# Fitting a nanobody to a bacterial DUF3368 protein

Let's begin with the surface that our nanobody covered. On the target, a bacterial DUF3368 domain-containing protein, it comprised a loop near the N terminus, the ends of two helices, the loops following them and a little of a strand. Nothing here was measured: the structures and all changes in binding were computer predictions.

Target sequence: MPNWKSTLPSMDKRIVINTGPLIALMRMKALEIPGKLDLTFITPEEVRRELDDGASVGYPPVRPVWLSYQRLQSPLPTLVTSVLDAGEAAVIQLAIDEGIAQVCIDELKGRRMARAVGLKVTGALGLLGKAKREGIISEVRPYLDRALQTGIRYHPDLVQRFLEALGE

Starting nanobody: QVQLQESGGGLVQPGGSLRLSCAASGFTLGNKVMYWVRQAPEKGLEWVSTIFVAVDKTYYKDSVKGRFTVSRDNAKNTLYLQMNSLKPEDAAQYYCAAYVDVDGEQKLYRGQGTQVTVSS

The two are predicted to dock like this:
């Protein structure tokens, strides 16, 4: 019998992803990796606009074929909009509106708010870790090296614990 | 220590009702996403319901909509599943589950389950 204790089996493969993790994956040259995971990635139109704005000022385009866009159906609570930017707030609201229990957010304030409403929270590194565990990639270290080269900063203790958990 | 304990299962006739309880300890329900799932013999796990407790939104599998209702009692730190108009296909071991943040890591917890049997 599969071990459902660590994951809810196949009940909801949907995950709402924010701008930060998408940009991080692009800079690590890992943008194709989420499409190989057994997940369905959705993002609100606010995030699409942020990604499109980056492309208009010379960033590489972030338009992976595995990413679906949706519009919000409900207004955000005033408290949420007072502490988060529009992309993060939209990610959390879309998850709640669609009954999606999982989000991918890298920025601390957004992660805290998502946890506060009970959402399961992962980030760009979490997706790479999942990809290694599923055999999609053999090592995560080359991606971390590229992150450092492009100026992405992670705490050394976080990086060490992440690599140790993966046997690297 | 985080624990979930289901109770309230039993034997009922088709059309009958049961109320399941899910008592939580080691965390508070108030801001969690909680699940009801079930498993019948020789079948895989089946999603029944999701509740976003902080915003009081609940989602149900289509086959149980209108018959099953999730509720909670925050003072007792307990989640409930009211099951009405029970059918033979509802017979299963029922579990509640949640992701809980322990030491900065979200982990999935569930109880031992409670058996629901529907027979004439």
């Amino acid at each position: 019998m599969p071990n459902w204790k660590s994951t809810l089996p196949s009940m909801d493969k949907r995950i709402v992803i924010n701008t930060g993790p998408l940009i991080a994956l692009m800079r690590m040259k890992a943008l194709e990796i989420p499409g190989k995971l057994d997940l369905t990635f959705i993002t609100p139109e606010e995030v699409r606009r942020e990604l499109d704005d980056g492309a208009s000022v010379g960033y590489p385009p972030v338009r992976p074929v595995w990413l679906s866009y949706q519009r919000l159906q409900s207004p955000l609570p005033t408290l949420v909009t007072s502490v988060l930017d529009a992309g993060e707030a939209a990610v959390i609201q879309l998850a709640i509106d669609e009954g999606i229990a999982q989000v991918c957010i890298d920025e601390l304030k957004g992660r805290r708010m998502a946890r506060a409403v009970g959402l399961k929270v992962t980030g760009a590194l979490g997706l790479l870790g999942k990809a290694k565990r599923e055999g999609i990639i053999s090592e995560v270290r080359p991606y971390l090296d590229r992150a450092l080269q492009t100026g992405i900063r992670y705490h050394p203790d976080l990086v060490q614990r992440f690599l140790e958990a993966l046997g690297e | 220590q985080v624990q979930l304990q289901e109770s309230g299962g039993g034997l009922v006739q088709p059309g009958g009702s049961l109320r399941l309880s899910c008592a939580a300890s080691g965390f508070t329900l108030g801001n969690k996403v909680m699940y009801w799932v079930r498993q019948a013999p020789e079948k895989g796990l089946e999603w029944v319901s999701t509740i976003f407790v902080a915003v009081d939104k609940t989602y149900y599998k289509d086959s149980v909509k209108g018959r099953f209702t999730v509720s909670r009692d925050n003072a007792k730190n307990t989640l409930y599943l009211q099951m009405n108009s029970l059918k033979p296909e509802d017979a299963a071991q029922y579990y509640c589950a949640a992701y809980v943040d322990v030491d900065g890591e979200q982990k999935l917890y569930r109880g031992q389950g409670t058996q629901v049997t529907v027979s004439s």

Numbering is sequential along each chain, with no antibody scheme. At the outset, the binder's CDR1 met target A116 and G118, and CDR2 covered target I96 through A101. CDR3 reached the region around target K120 and, with the framework, surrounded target W4. Each mutant was compared with the working design, meaning the best sequence so far.

## 1. L108M

We started in CDR3 with L108M, and predicted binding was essentially unchanged. Leucine had rested against target W4, K5 and L8. Methionine kept W4 and L8, suggesting that a similar greasy side chain could do the job. Leucine stayed.

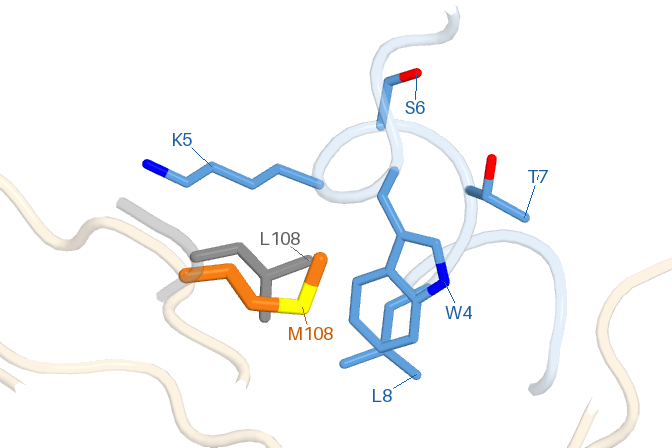
L108M is shown with the old side chain gray, the new one orange and target W4 through L8 blue. The close-ups each come from a single predicted structure, whose polar contacts are dashed; only those that persist from model to model count as bonds in the text.

## 2. F52Y

With F52Y, in CDR2, predicted affinity fell sharply. Phenylalanine had nestled among target I96, G99, I100, A101 and L119, whereas the mutant could not be placed reliably. Perhaps this largely nonpolar site had no room or partner for a hydroxyl. F52 remained.

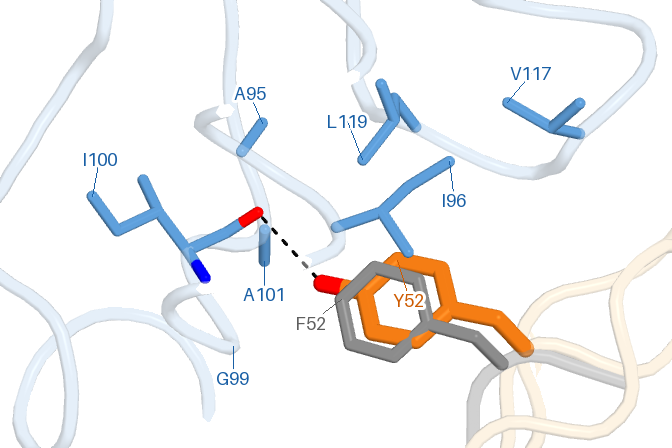
F52Y appears among target I96, G99, I100, A101 and L119.

## 3. A97R

A97R, at the base of CDR3, made predicted binding much weaker and was dropped. Alanine had touched target W4, and arginine gave no dependable arrangement of the complex. A long, charged side chain may have been hard to fit there.

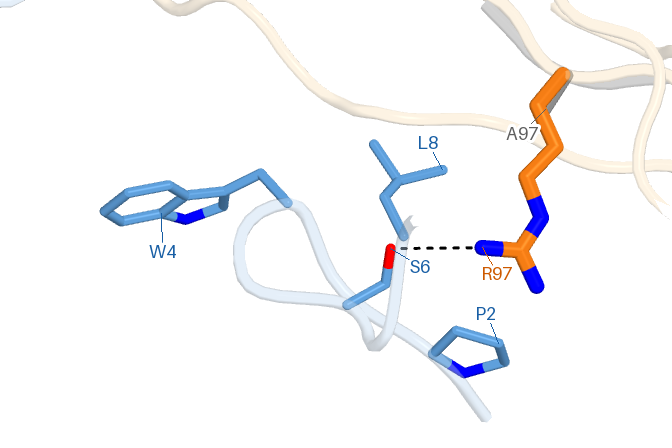
A97R is drawn with target P2, W4, S6 and L8.

## 4. A97Y

What about A97Y? Predicted affinity fell, though less steeply. Tyrosine might have stacked on target W4, but the binder's placement was again uncertain. Both results suggested limited space, and alanine stayed.

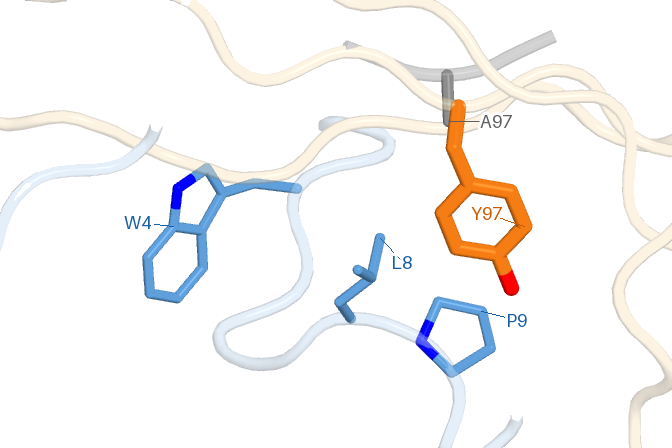
A97Y appears beside target W4, L8 and P9.

## 5. A54L

Back in CDR2, A54L strengthened predicted binding. Alanine had made no lasting contact, while leucine reached target V117 at a helix end. Covering that hydrophobic side chain apparently outweighed the loss of binder F52's contact with target I100 and binder V55's with target I96. This mutant became the working design.

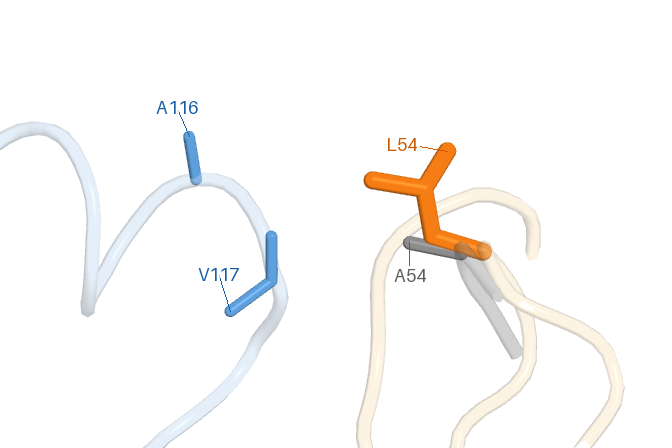
A54L is shown with target A116 and V117.

## 6. L29I and Y99A

This mutant paired L29I in CDR1 with Y99A in CDR3, and predicted affinity rose. Position 29 had no stable hold on the target before or after. Tyrosine 99 had leaned on target L8 and K120, and alanine gave up both.

But notice what happened nearby. Binder L108 and R110 gained backbone-to-backbone hydrogen bonds with target L8 and S6, respectively, and binder Y109 settled against target T7. Losses elsewhere included binder K57's salt bridge to target D97. Removing the ring may have let the target's N-terminal loop lie along the binder, although this comparison could not separate the substitutions. Both were carried forward.

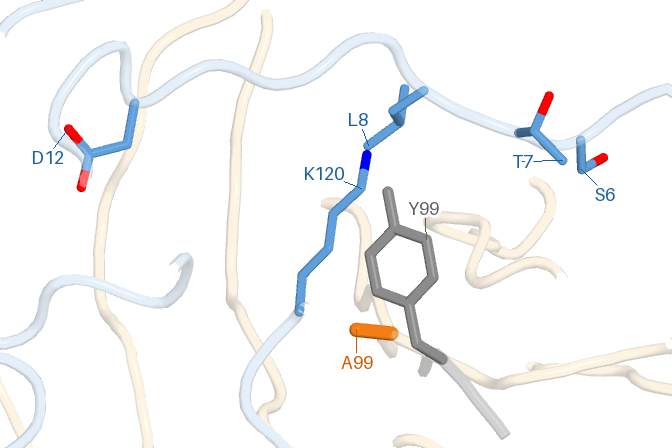
Y99A is drawn with target S6, T7, L8, D12 and K120.

## 7. L54V

Predicted binding held steady with L54V. Valine still reached target V117, so a shorter hydrophobic side chain seemed sufficient. The working design kept leucine.

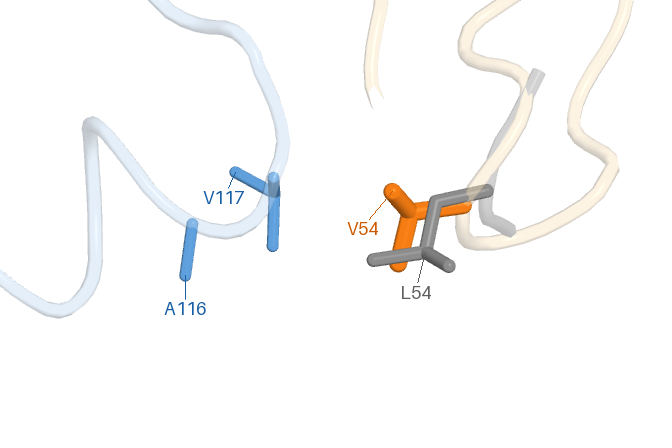
L54V appears beside target A116 and V117.

## 8. Y59H

Next came Y59H in CDR2, for which predicted binding was stronger. Both rings lay against target D97, E98 and G99. Tyrosine had hydrogen-bonded to the backbone of target I96 and D97, whereas histidine bonded to that of I96 and G99. Binder V55 also regained contact with target I96. The smaller ring may have better fitted the backbone where this helix ended, and H59 joined the working design.

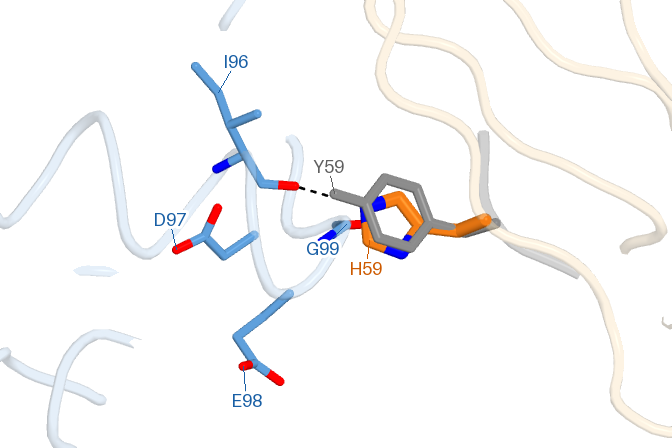
Y59H is shown with target I96, D97, E98 and G99.

## 9. F52R and Y109L

Combining F52R in CDR2 with Y109L in CDR3 brought a large fall in predicted affinity. F52 had contacted target I96, G99 and L119, and Y109 had covered target T7, but the mutant yielded no trustworthy complex. Charge in a nonpolar site was a plausible cause, though neither substitution was isolated. Both were discarded.

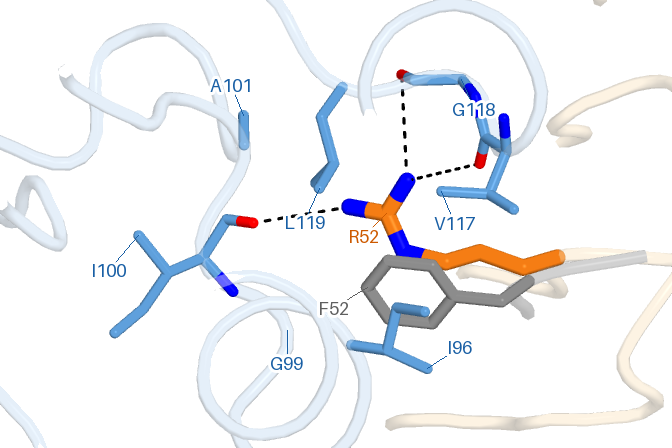
F52R appears among target I96, G99, V117 and L119.

## 10. L54Y and Y109R

With L54Y and Y109R together, predicted binding was far weaker. Tyrosine 54 still touched target V117, but arginine 109 let go of target T7, and binder N31 and Q106 lost their hydrogen bonds to target G118. Bulk at 54, charge at 109 or both could have been responsible. Neither was kept.

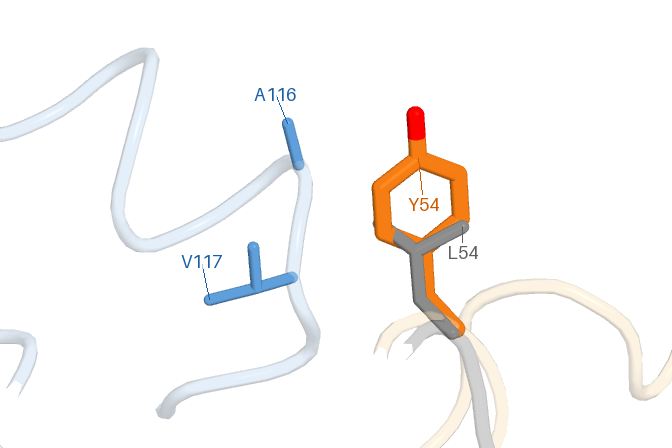
L54Y is drawn with target A116 and V117.

## 11. F52V and Q106S

F52V came with Q106S in CDR3, and predicted affinity fell steeply. Glutamine had hydrogen-bonded to target G118's backbone and rested on target K120. Shorter side chains might have lost that reach and underfilled the site beside target I96, but no reliable structure emerged to show this. The working design stood.

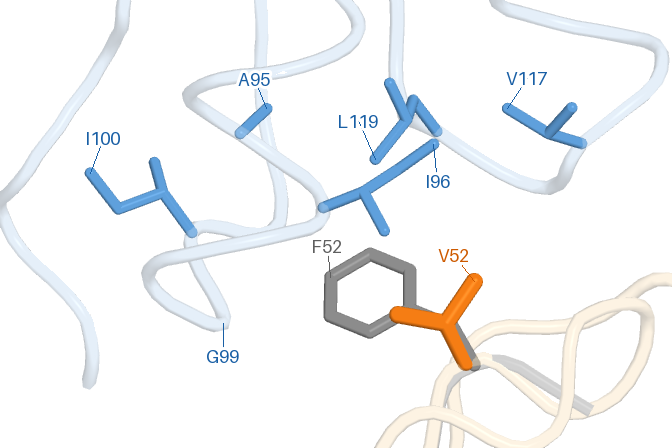
F52V is shown with target I96, G99, V117 and L119.

## 12. A99Y

A99Y restored the original tyrosine, and predicted binding became much weaker. Where alanine had made no steady contact, the ring only grazed target K120. The binder shifted, and its Q106 traded a hydrogen bond with target G118's backbone for one with L119's. This single substitution supported the idea that a small residue at 99 helped the binder seat itself. Alanine stayed.

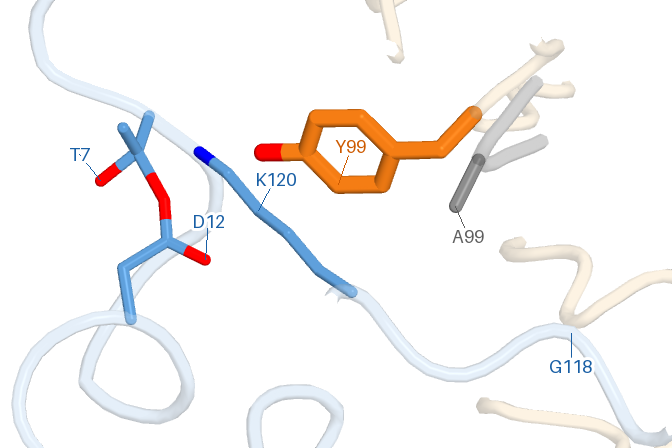
A99Y appears with target T7, D12, G118 and K120.

## 13. F52W and L108R

For F52W with L108R, predicted affinity was far lower. Both original residues had made hydrophobic contacts, F52 with target I96 and L119, and L108 with target W4 and L8. The mutant's placement was unresolved, so crowding at 52 and charge at 108 both remained possible explanations. The pair was set aside.

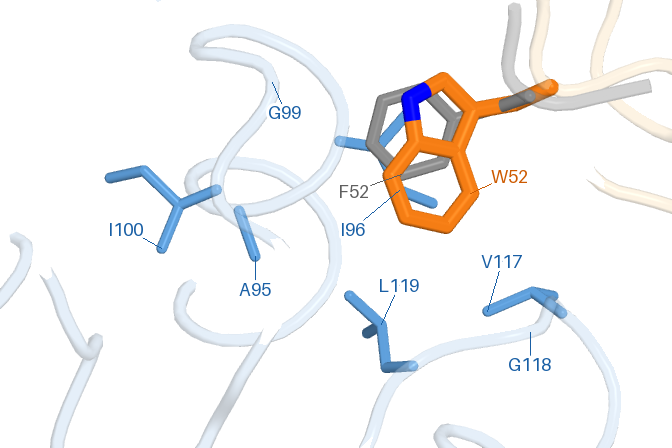
F52W is drawn among target I96, G99, V117 and L119.

## 14. K32D

In CDR1, K32D greatly weakened predicted binding. Lysine had merely brushed target G118, and aspartate made no lasting contact, so the contacts did not explain the size of the effect. Reversing the charge may have disturbed the loop or its electrostatics. Lysine was retained.

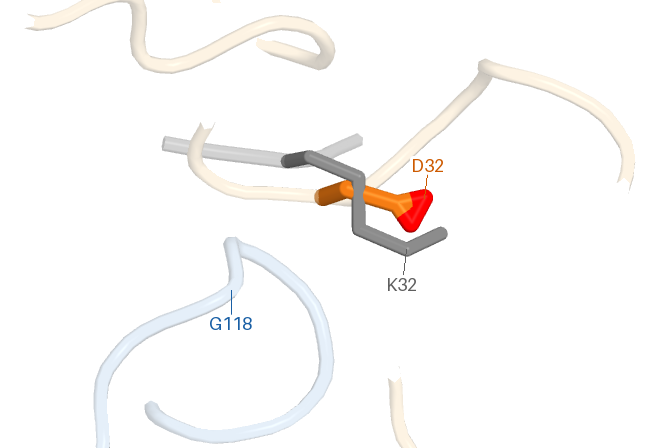
K32D is shown near target G118.

## 15. L108S

Predicted affinity fell with L108S. Leucine had pressed against target W4 and L8 and shared a backbone hydrogen bond with L8, while serine scarcely reached L8. Binder Q106 also lost its bond to target G118. Since methionine had been tolerated, hydrophobic bulk seemed to matter here, and leucine stayed.

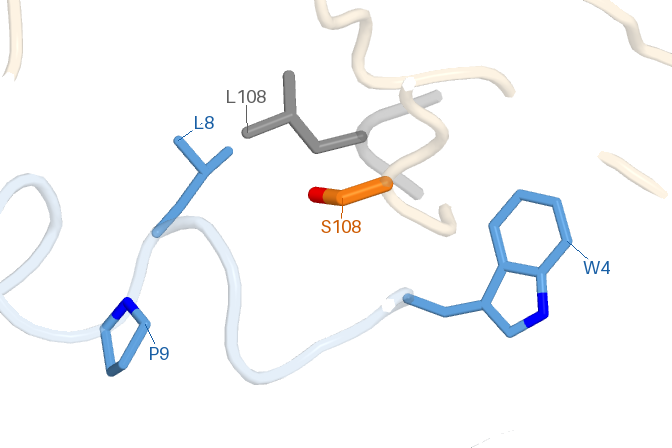
L108S appears with target W4, L8 and P9.

## 16. L54M

L54M left predicted binding about where it was. Like leucine and valine, methionine lay against target V117, suggesting that this contact cared little about exact shape. It was not adopted.

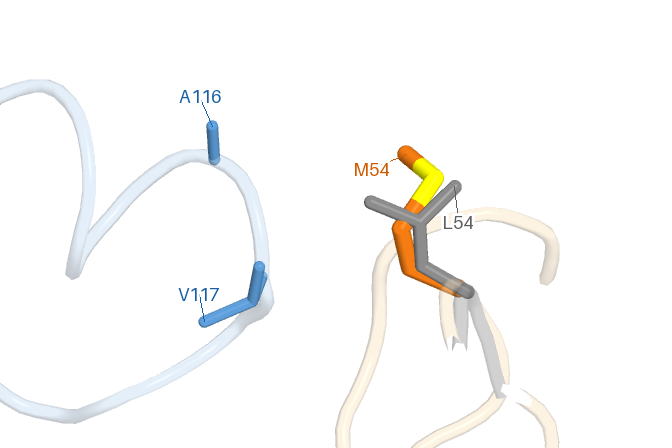
L54M is drawn beside target A116 and V117.

## 17. Y109W

With Y109W, predicted affinity hardly moved. Tryptophan covered target T7 as tyrosine had, although binder Q106 lost its hydrogen bond to target G118. Either aromatic ring appeared to serve, and tyrosine remained.

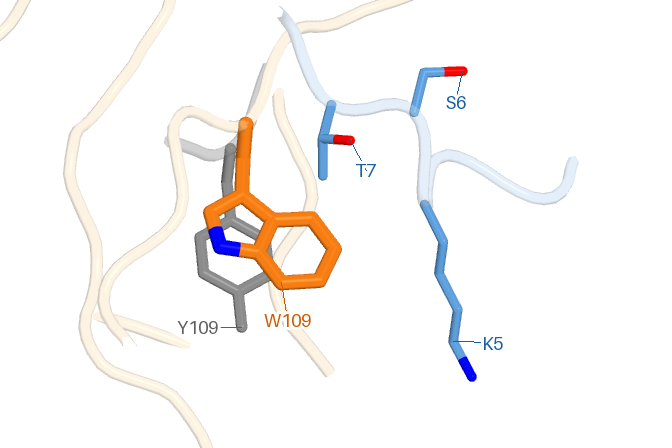
Y109W is shown with target K5, S6 and T7.

## What this target wanted from a binder

The best design overall carried L29I, A54L, Y59H and Y99A. Its predicted binding was much stronger than the starting nanobody's, and its interface was modelled with confidence.

Final sequence: QVQLQESGGGLVQPGGSLRLSCAASGFTIGNKVMYWVRQAPEKGLEWVSTIFVLVDKTHYKDSVKGRFTVSRDNAKNTLYLQMNSLKPEDAAQYYCAAAVDVDGEQKLYRGQGTQVTVSS

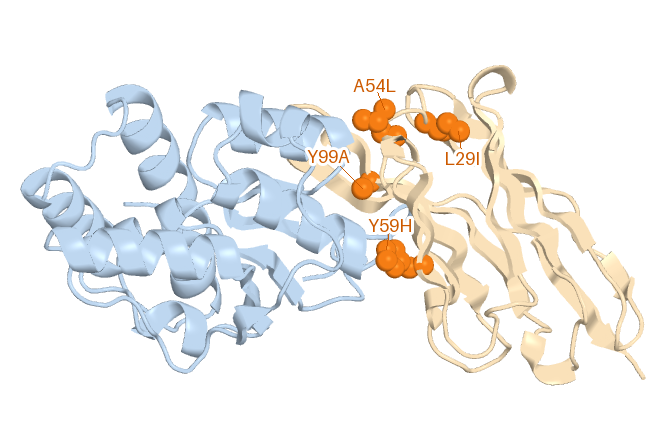
The final complex shows the target in pale blue, the binder in pale orange and the substituted side chains as orange spheres.

So what should you take home? In CDR2, the predictions favored phenylalanine at 52 against target I96, G99 and L119, a medium-sized hydrophobic residue at 54 against target V117, and histidine at 59 bonding to the target's backbone. Along the target's N-terminal loop, they favored leucine or methionine at binder position 108 and an aromatic ring at 109, with backbone hydrogen bonds from binder L108 and R110. Between these patches, binder N31 and Q106 held the backbone of target G118.

The predictions also favored keeping binder positions 97 and 99 small. They argued against tyrosine at 52, aspartate at 32 and serine at 108. Every other replacement of F52 fared badly too, though always alongside a second substitution. Overall, the modelled surface preferred well-fitted hydrophobic side chains and enough room for the two backbones to meet.